# Minibinder mutations at a bacterial formyl transferase domain

An arginine in a loop of the target offered two ways to make contact: a backbone open to hydrogen bonding and a long side chain to rest against. The target was a bacterial formyl transferase N-terminal domain-containing protein, and its partner was an 89-residue minibinder. All structures here were computed, so every binding effect is a prediction rather than a measurement.

Target sequence: MKAVLVTSQVTYIPRNHLALFEELYASAAPHLAGLVLLDNLSPRLLGAAAGLCLIGCRGIAGSLARNIFELPLGRRERIFDRLGLPVIRAKTMNDPKMVDWVKSNAVDLVINVRTRCIYKSEILNAPRLGCINIHHGLLPEFRGTMCDLYALWKNRRAGFTIHVMNEKIDAGRILVRQAVSVPGEKDYLQYLAKTGREEGSVVAMLLQAAARTGALPDGIPNRCEKPIFTRNPTRDQIRLFRQAGLLL

Starting binder: MKEIIKLLKSDFDDNEELEEKAEEAKEKRKEKGLDDDAYYDEIGVSYSEDEMEEYRQDLALLKYKLKNGEPLSENELYVLIFDIFDDDY

Modelled complex:
């Protein structure tokens, strides 16, 4: 099995998703084929950290700042280096050079780990088994951005969904749904830290199964009569979240 | 605030699609009678694919304003702050 992981150079996720990659190293190493880091490193990230502090999202800001300053340690990259696997930097997965690389290396699966890239048909069809995404929300009900934050605010189950990608955002068939939050959970960063290892464990299980069968599971339809599309929060929404006791 | 805006403007690719989407979003705001602050003062959810697509088009307007130095409201600015590292659409 030849699986390529795609993530951003910098995220606000605790340890920059390292827990996910550590779990894949421990339980799915033979099925890994490379890491792609999408370049989002710029002074804008410092502006974002400062802005997050000003609106009361000190946890998110602190996590982002720590991830920026720890970048030279290359902890995610070292996992792939230890395996003798390539680490590739790109601006987008839609780059024709990236599409060509996926095809010429006979990549079986591309796994999107929280990137802003909207995959177009060329990259979606380049891997033998297609592309899958880890959506931070319980599909099919919670679509859009920052679904977990909305779920925690409403004291609902927060978790993640692994689904097949197509050109329509959040729309491909669901492979796995995994609830993570406990009732009454308020600490967003602590919640996010828990998801990384669980995401890695579930992805490893999917890779092992696909290696045995040669295919992804059939899954279930990604359909919901009354979905909720969550959006990026405004200043006023952050105030409401904090008044409800969320630690951001 | 000026320092945050300065850092957020550090680099953008030129994109003819961004300008076109921004003009469509401006027209949509005008049709609804919404000013820059009013558009984002609600609880941030949508209940249909069409409403979510309008939101995505309006994000293009915010990016266009930032790139071209047009004024951003406080609500617009903080939506952009989250959009910089928003990881899933």
């Amino acid at each position: 099995m030849k699986a390529v992981l795609v993530t951003s150079q910098v995220t606000y996720i605790p340890r920059n998703h390292l827990a996910l990659f550590e779990e894949l190293y421990a339980s799915a190493a033979p099925h890994l084929a490379g890491l792609v880091l999408l370049d989002n490193l710029s002074p804008r990230l410092l502006g974002a950290a400062a802005g997050l502090c000003l609106i009361g999202c000190r946890g998110i800001a602190g996590s982002l700042a720590r991830n920026i300053f720890e970048l030279p340690l290359g902890r995610r990259e070292r996992i792939f280096d230890r395996l003798g696997l390539p680490v590739i930097r790109a601006k987008t997965m839609n780059d024709p050079k990236m599409v060509d690389w996926v095809k010429s290396n006979a990549v079986d699966l591309v796994i999107n780990v929280r990137t802003r890239c909207i995959y177009k048909s060329e990259i979606l069809n380049a891997p033998r088994l297609g592309c899958i995404n880890i959506h931070h929300g319980l599909l099919p009900e919670f679509r859009g951005t920052m679904c977990d934050l909305y779920a925690l605010w409403k004291n609902r189950r927060a978790g993640f969904t692994i689904h097949v990608m197509n050109e329509k955002i959040d729309a491909g068939r669901i492979l796995v749904r995994q609830a993570v939050s406990v009732p009454g959970e308020k600490d967003y960063l602590q919640y996010l830290a828990k998801t990384g290892r669980e995401e890695g464990s579930v992805v490893a299980m999917l890779l092992q199964a696909a290696a045995r069968t040669g295919a992804l599971p059939d899954g279930i339809p990604n359909r919901c009569e009354k979905p909720i599309f969550t959006r990026n929060p405004t200043r006023d929404q952050i105030r409401l979240f904090r008044q409800a006791g969320l630690l951001l | 605030m000026k320092e945050i805006i300065k850092l957020l403007k550090s680099d953008f690719d030129d994109n003819e699609e961004l300008e076109e989407k921004a003009e469509e979003a401006k027209e949509k705001r005008k049709e609804k009678g919404l000013d820059d602050d009013a558009y984002y003062d609600e609880i941030g959810v949508s209940y249909s694919e069409d409403e979510m697509e309008e939101y995505r088009q309006d994000l293009a307007l915010l990016k266009y304003k930032l790139k071209n130095g047009e004024p951003l409201s406080e609500n617009e600015l903080y939506v952009l702050i989250f959009d910089i590292f928003d990881d899933d659409y």

That arginine, target Arg231, lay beside the binder's central loop. The binder's first and fourth helices covered a nonpolar helical patch around target Ala48 and Leu52, and its acidic tail reached target Arg114.

## The central loop and neighboring helices

The first variant combined the binder loop mutations Phe12→Trp and Val45→Ala. Phe12 had grazed target Arg44, while Val45 had nestled against target Tyr150, Ile228 and Thr230. Predicted affinity fell. Trp12 found no lasting partner, and Ala45 only brushed target Ile228 and Phe229. Alanine was probably too small to preserve the packing, although the tryptophan may also have contributed.

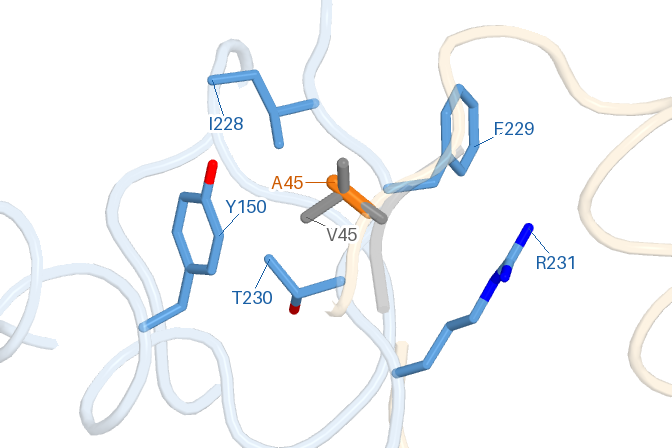
Binder Val45→Ala, with the old side chain in gray, the new one in orange and target residues including Tyr150, Ile228 and Thr230 in blue. Here and below, any dashes link polar atoms that lie close in one sampled model; only those that persist from model to model count as bonds in the text.

Ser10→Leu and Met52→Lys, also made on the starting design, changed a loop residue touching target Pro43 and a third-helix residue lying against target Phe229 and Arg231. The pair was predicted to impair binding. The binder could not be placed reliably, so its new contacts were unknown. A lysine beside the target arginine might have traded nonpolar packing for charge repulsion.

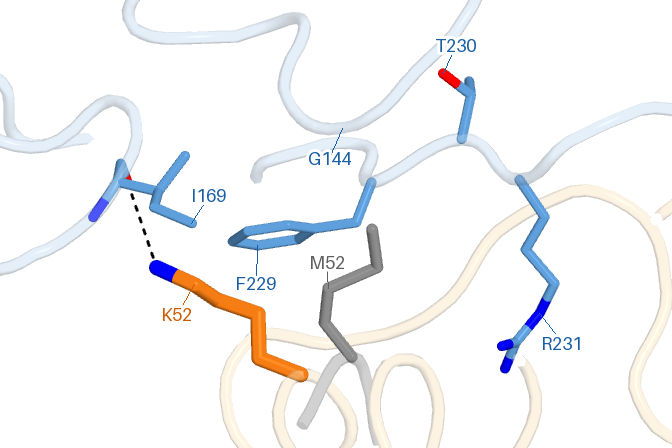
Binder Met52→Lys beside target Ile169, Phe229 and Arg231.

Next came Ile43→Met in the central loop and Glu49→His in the third helix, where the original residues had rested on target Trp153 and Phe229, respectively. The modelled interaction got weaker. Met43 reached target Trp153 and Lys154, but His49 made no steady contact, and the backbone hydrogen bond between binder Gly44 and target Arg231 disappeared. Those losses may have outweighed the added packing.

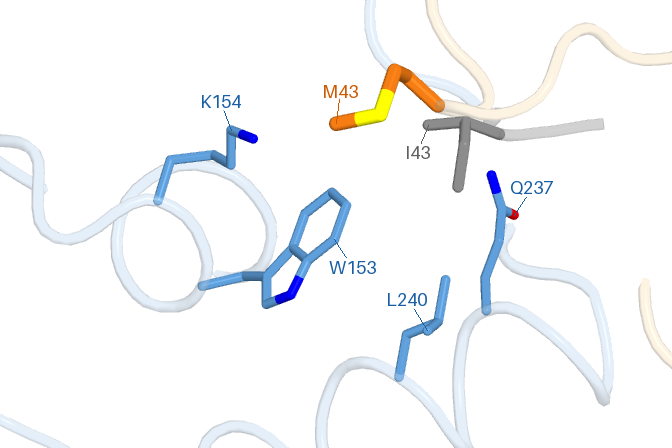
Binder Ile43→Met near target Trp153, Lys154 and Gln237.

Ile43→Phe revisited the contact with target Trp153, together with Val79→Met at a fourth-helix position touching target Thr234. Predicted affinity stayed about the same, and the starting design was kept. Both new side chains met the target only lightly. Hydrogen bonds gained from binder Ser46 to target Arg231 and from binder Tyr89 to the backbone of target Tyr119 perhaps compensated.

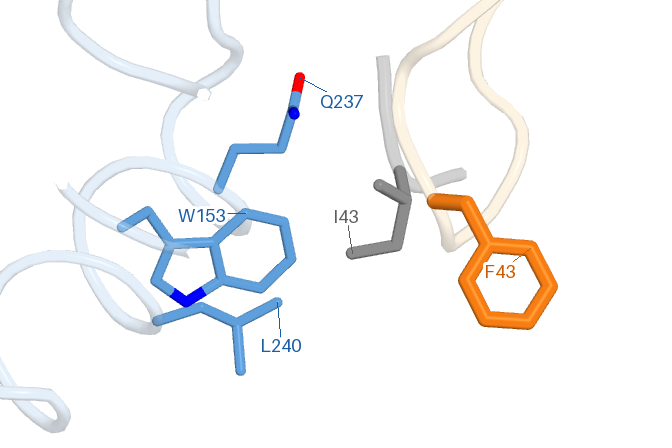
Binder Ile43→Phe with target Trp153, Gln237 and Leu240.

Another variant joined Ser46→Phe with Met52→Ile. In the central loop, Ser46 had paired backbones with target Phe229, while Met52 had leaned on target Phe229 and Arg231. The predicted effect was strongly negative, and no dependable pose emerged. A bulky ring in the loop or a β-branched residue in the helix could have disturbed the fit around target Phe229.

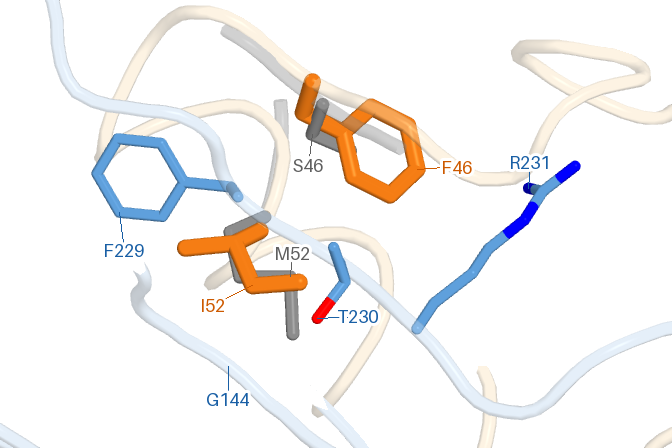
Binder Ser46→Phe and Met52→Ile around target Phe229, Thr230 and Arg231.

Lys63→Leu altered a third-helix residue with no regular target partner, while Glu74→Asp shortened a fourth-helix side chain that had formed a salt bridge with target Arg235. Predicted affinity decreased sharply. The complex was too uncertain for contacts to be read. Aspartate keeps the charge but has less reach and favors helices less, which may have mattered, as may the loss of the lysine.

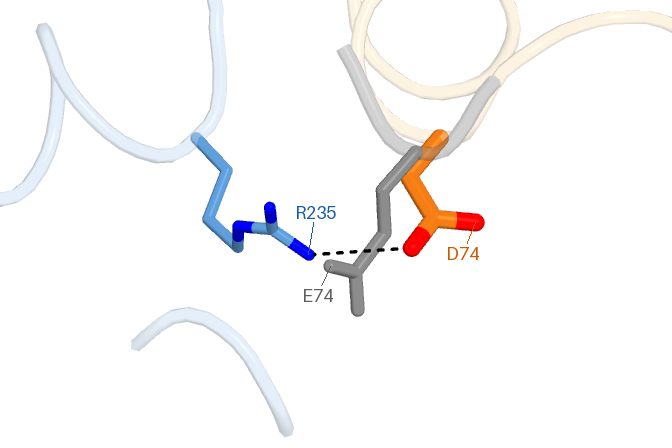
Binder Glu74→Asp next to target Arg235.

The mutations Tyr40→Leu and Glu49→Leu replaced a loop residue touching target Thr234 and the helix residue on target Phe229. The predicted effect was roughly neutral, so neither was adopted. Leu40 lost its contact, Leu49 stayed on target Phe229, and binder Asp11 gained a hydrogen bond to target Ser42. Leucine could apparently stand in for the nonpolar portion of glutamate against the ring.

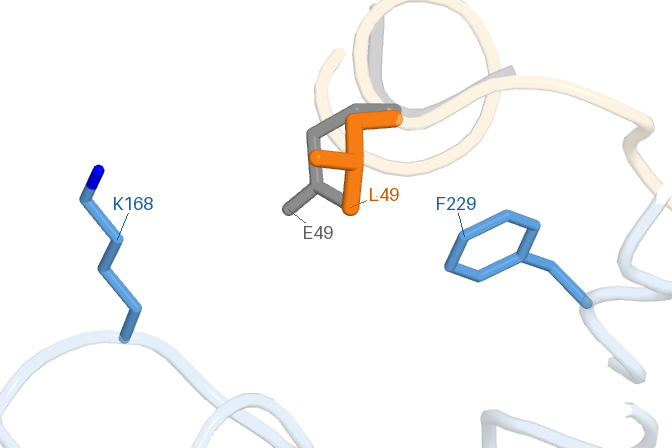
Binder Glu49→Leu beside target Lys168 and Phe229.

Val45→Ile was tried with Glu74→Tyr, changing both the packing against target Tyr150, Ile228 and Thr230 and the salt bridge to target Arg235. The modelled interaction weakened, with no trustworthy placement of the binder. Tyrosine's lack of charge or isoleucine's extra bulk might have been responsible.

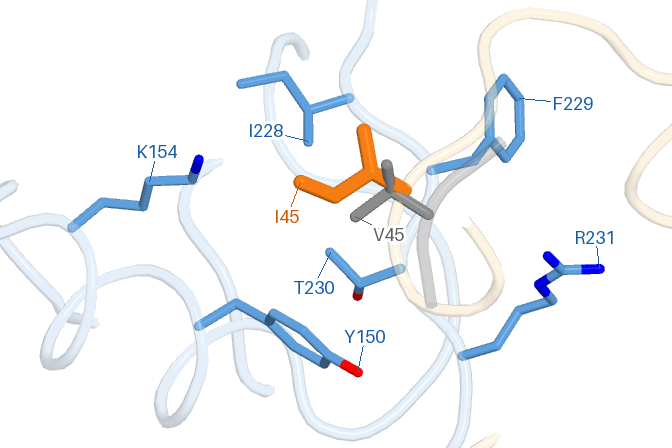
Binder Val45→Ile among target Tyr150, Ile228 and Thr230.

## The helical patch and the flanking loops

Still on the starting design, Ser10→Met and Ile43→Asp changed the loop residues that had touched target Pro43 and Trp153, respectively. Predicted affinity rose, making this the best design so far. Met10 stayed against target Pro43, and the backbone of binder Leu8 gained a hydrogen bond to target Arg44. Asp43 only skimmed target Tyr150, Trp153, Lys154 and Gln237. Better seating of the first helix, or an acid near the target lysine, may have helped, but the contacts did not single out a cause.

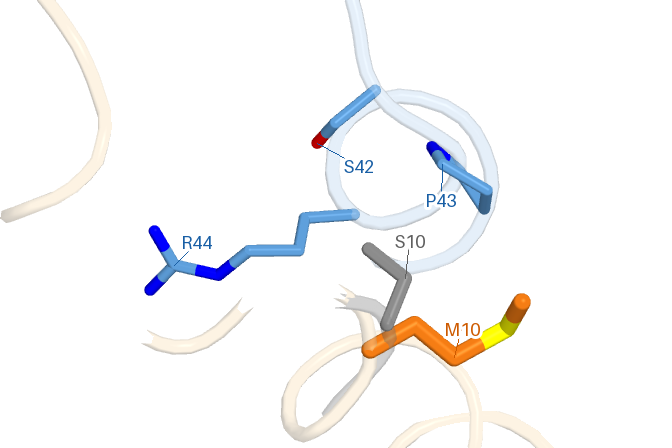
Binder Ser10→Met alongside target Ser42, Pro43 and Arg44.

On this new background came Leu7→Gln and Arg56→Trp. Leu7, in the first helix, had covered target Leu46 and Gly47, and Arg56, in the third, had just reached target Ile169. The pair was predicted to impair binding severely. Gln7 made no lasting contact, binder Ile4 came away from target Ala50, and Trp56 remained marginal. A polar amide was probably a poor substitute for leucine on this nonpolar surface.

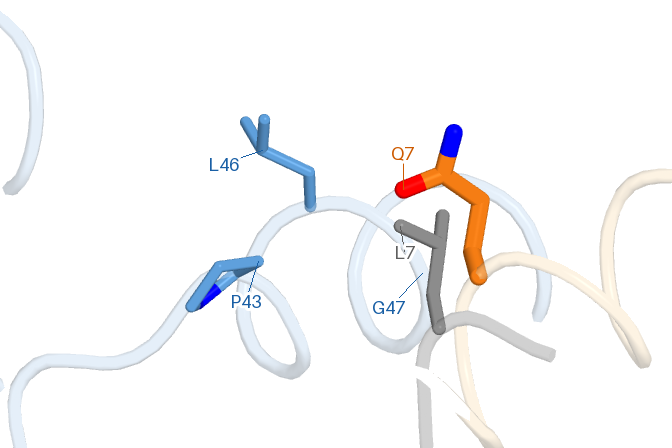
Binder Leu7→Gln facing target Pro43, Leu46 and Gly47.

The following variant carried Ser46→Leu and Tyr78→Asp. Ser46 had hydrogen-bonded to target Phe229 and Arg231, while Tyr78, in the fourth helix, had lain across target Gly51, Ile55 and Arg235 and bonded to the glycine's backbone. The modelled interaction got stronger, and both mutations were carried forward. Leu46 preserved the backbone pairing with target Phe229. Asp78 touched target Thr234 and engaged target Arg235 through a salt bridge and a hydrogen bond to its backbone, while binder Glu74 lost its own bridge. Position 78 may have been the better place for an acid to meet that arginine, though its effect was not isolated.

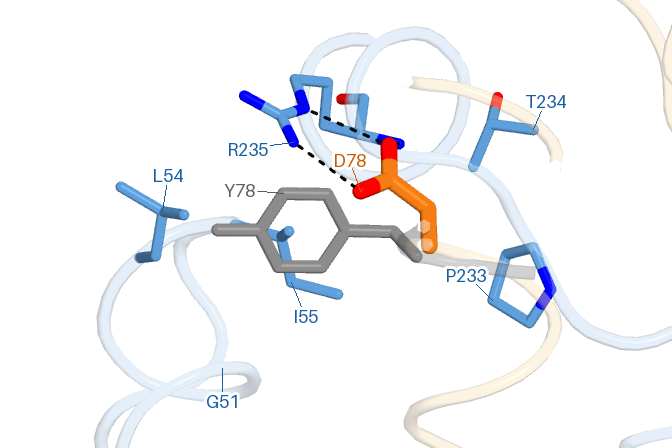
Binder Tyr78→Asp near target Ile55, Thr234 and Arg235.

## The tail and the surrounding contacts

Leu7→Phe and Asp88→Trp were introduced into the updated design. Leu7 had still sat on target Leu46 and Gly47, and Asp88, in the tail, had lightly touched target Arg116, Cys117 and Ile118. Predicted affinity fell steeply. Phe7 shifted to target Pro43 and Leu46, and Trp88 settled against target Arg116, Ile118 and Ile169, but binder Gly44 lost its backbone bond to target Arg231. The large rings may have made local contacts at the expense of the overall fit.

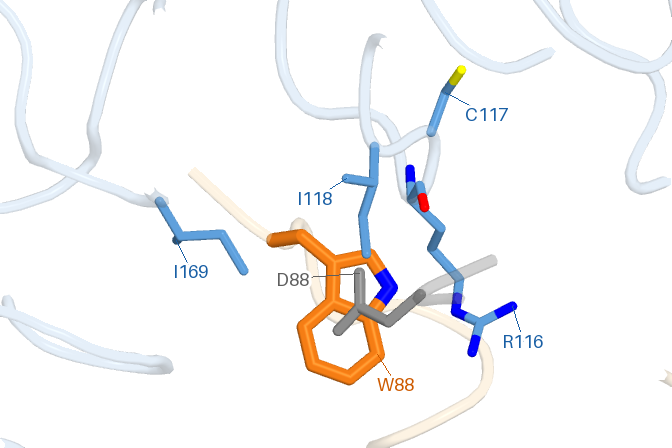
Binder Asp88→Trp with target Arg116, Ile118 and Ile169, the old binder overlaid on the new pose.

In the central loop, Asp43→Glu and Leu46→Ala changed residues whose backbones had bonded to target Gln237 and Phe229, respectively. The predicted effect was negative. Both bonds survived, and Glu43 added packing against target Trp153 and a salt bridge to target Lys154, so the contacts did not explain the decline.

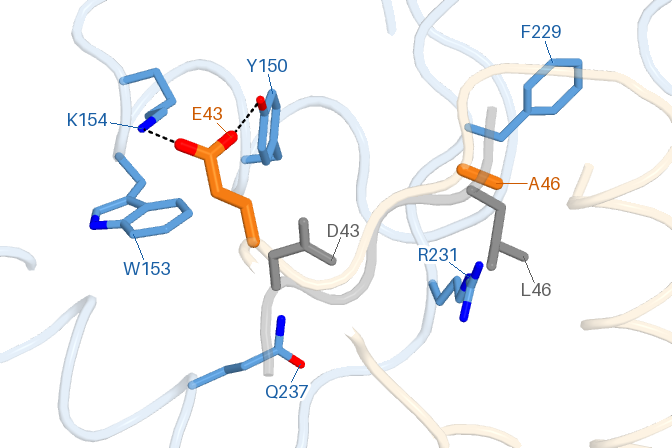
Binder Asp43→Glu and Leu46→Ala near target Trp153, Lys154, Phe229 and Gln237.

Ser48→Val, at a loop position that had grazed target Phe229, accompanied Ile84→Trp, at a fourth-helix position resting on target Arg44 and Ala48. The modelled interaction became much weaker. Val48 had no consistent partner, Trp84 met target Arg44 and Leu45 but left Ala48, and binder Glu49 and Val79 lost contacts. Tryptophan was plausibly too large for the space that isoleucine had filled.

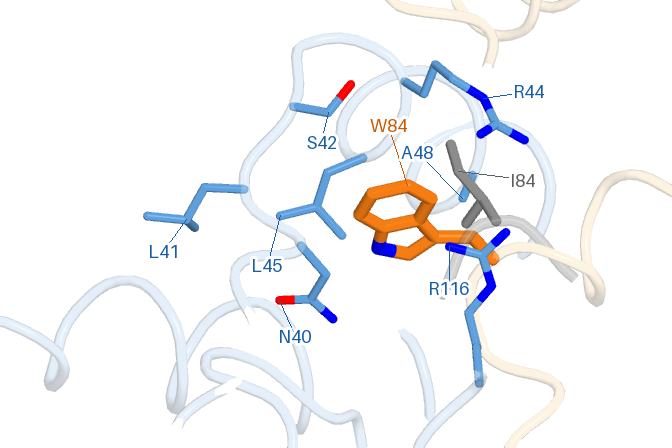
Binder Ile84→Trp beside target Arg44, Leu45 and Ala48.

Asp41→Gly and Asp86→Thr removed acids from the central loop and the tail. The backbone of Asp41 had bonded to target Arg231, and Asp86 had rested against target Arg116. Predicted affinity increased, and both mutations were kept. Gly41 retained the backbone bond. Thr86 touched target Met146 and hydrogen-bonded to target Asn232, while its backbone bonded to target Arg116. Threonine's methyl and hydroxyl groups probably suited this mixed surface, although glycine's flexibility could also have helped.

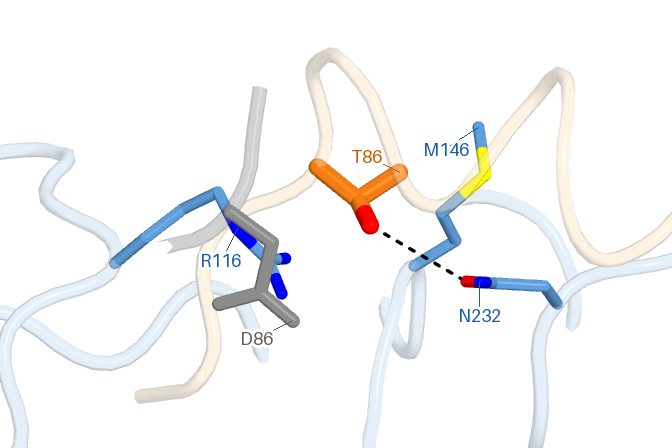
Binder Asp86→Thr with target Arg116, Met146 and Asn232, the old binder overlaid on the new pose.

## The whole interface

That last variant was the best overall, carrying Ser10→Met, Asp41→Gly, Ile43→Asp, Ser46→Leu, Tyr78→Asp and Asp86→Thr. Its modelled interaction was far stronger than that of the starting design, and its interface was predicted with confidence.

Final binder: MKEIIKLLKMDFDDNEELEEKAEEAKEKRKEKGLDDDAYYGEDGVLYSEDEMEEYRQDLALLKYKLKNGEPLSENELDVLIFDIFTDDY

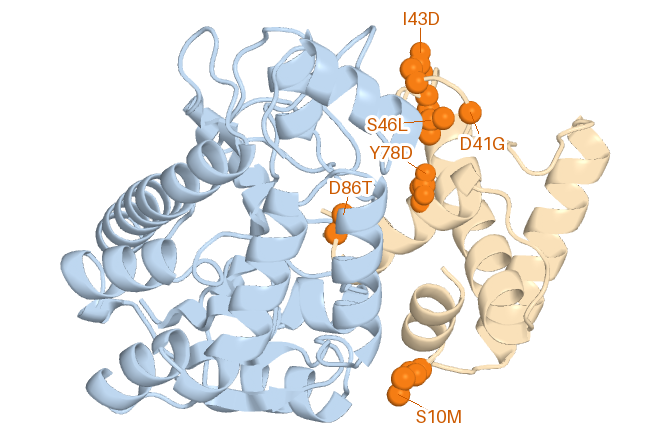
The final complex, with the target in pale blue, the binder in pale orange and side chains that differ from the start as orange spheres.

The predictions favored nonpolar cover for the target's helical patch, supplied by binder Ile4, Leu7, Ile81, Phe82, Ile84 and Phe85. They also favored backbone pairing from binder Gly44 and Leu46 to target Arg231 and Phe229, with binder Val45 and Met52 packed alongside. Among polar contacts, the preferred design placed a short acid at binder position 78 against target Arg235, threonine at 86 between target Met146 and Asn232, and acids at 83, 87 and 88 near target Arg114 and Arg116.

The predictions disfavored binders with glutamine or phenylalanine at position 7, tryptophan at 84 or 88, or the tested replacements for Val45, Met52 and Glu74. Because mutations came in pairs, these preferences remained inferences, and extra contacts alone did not reliably raise predicted affinity.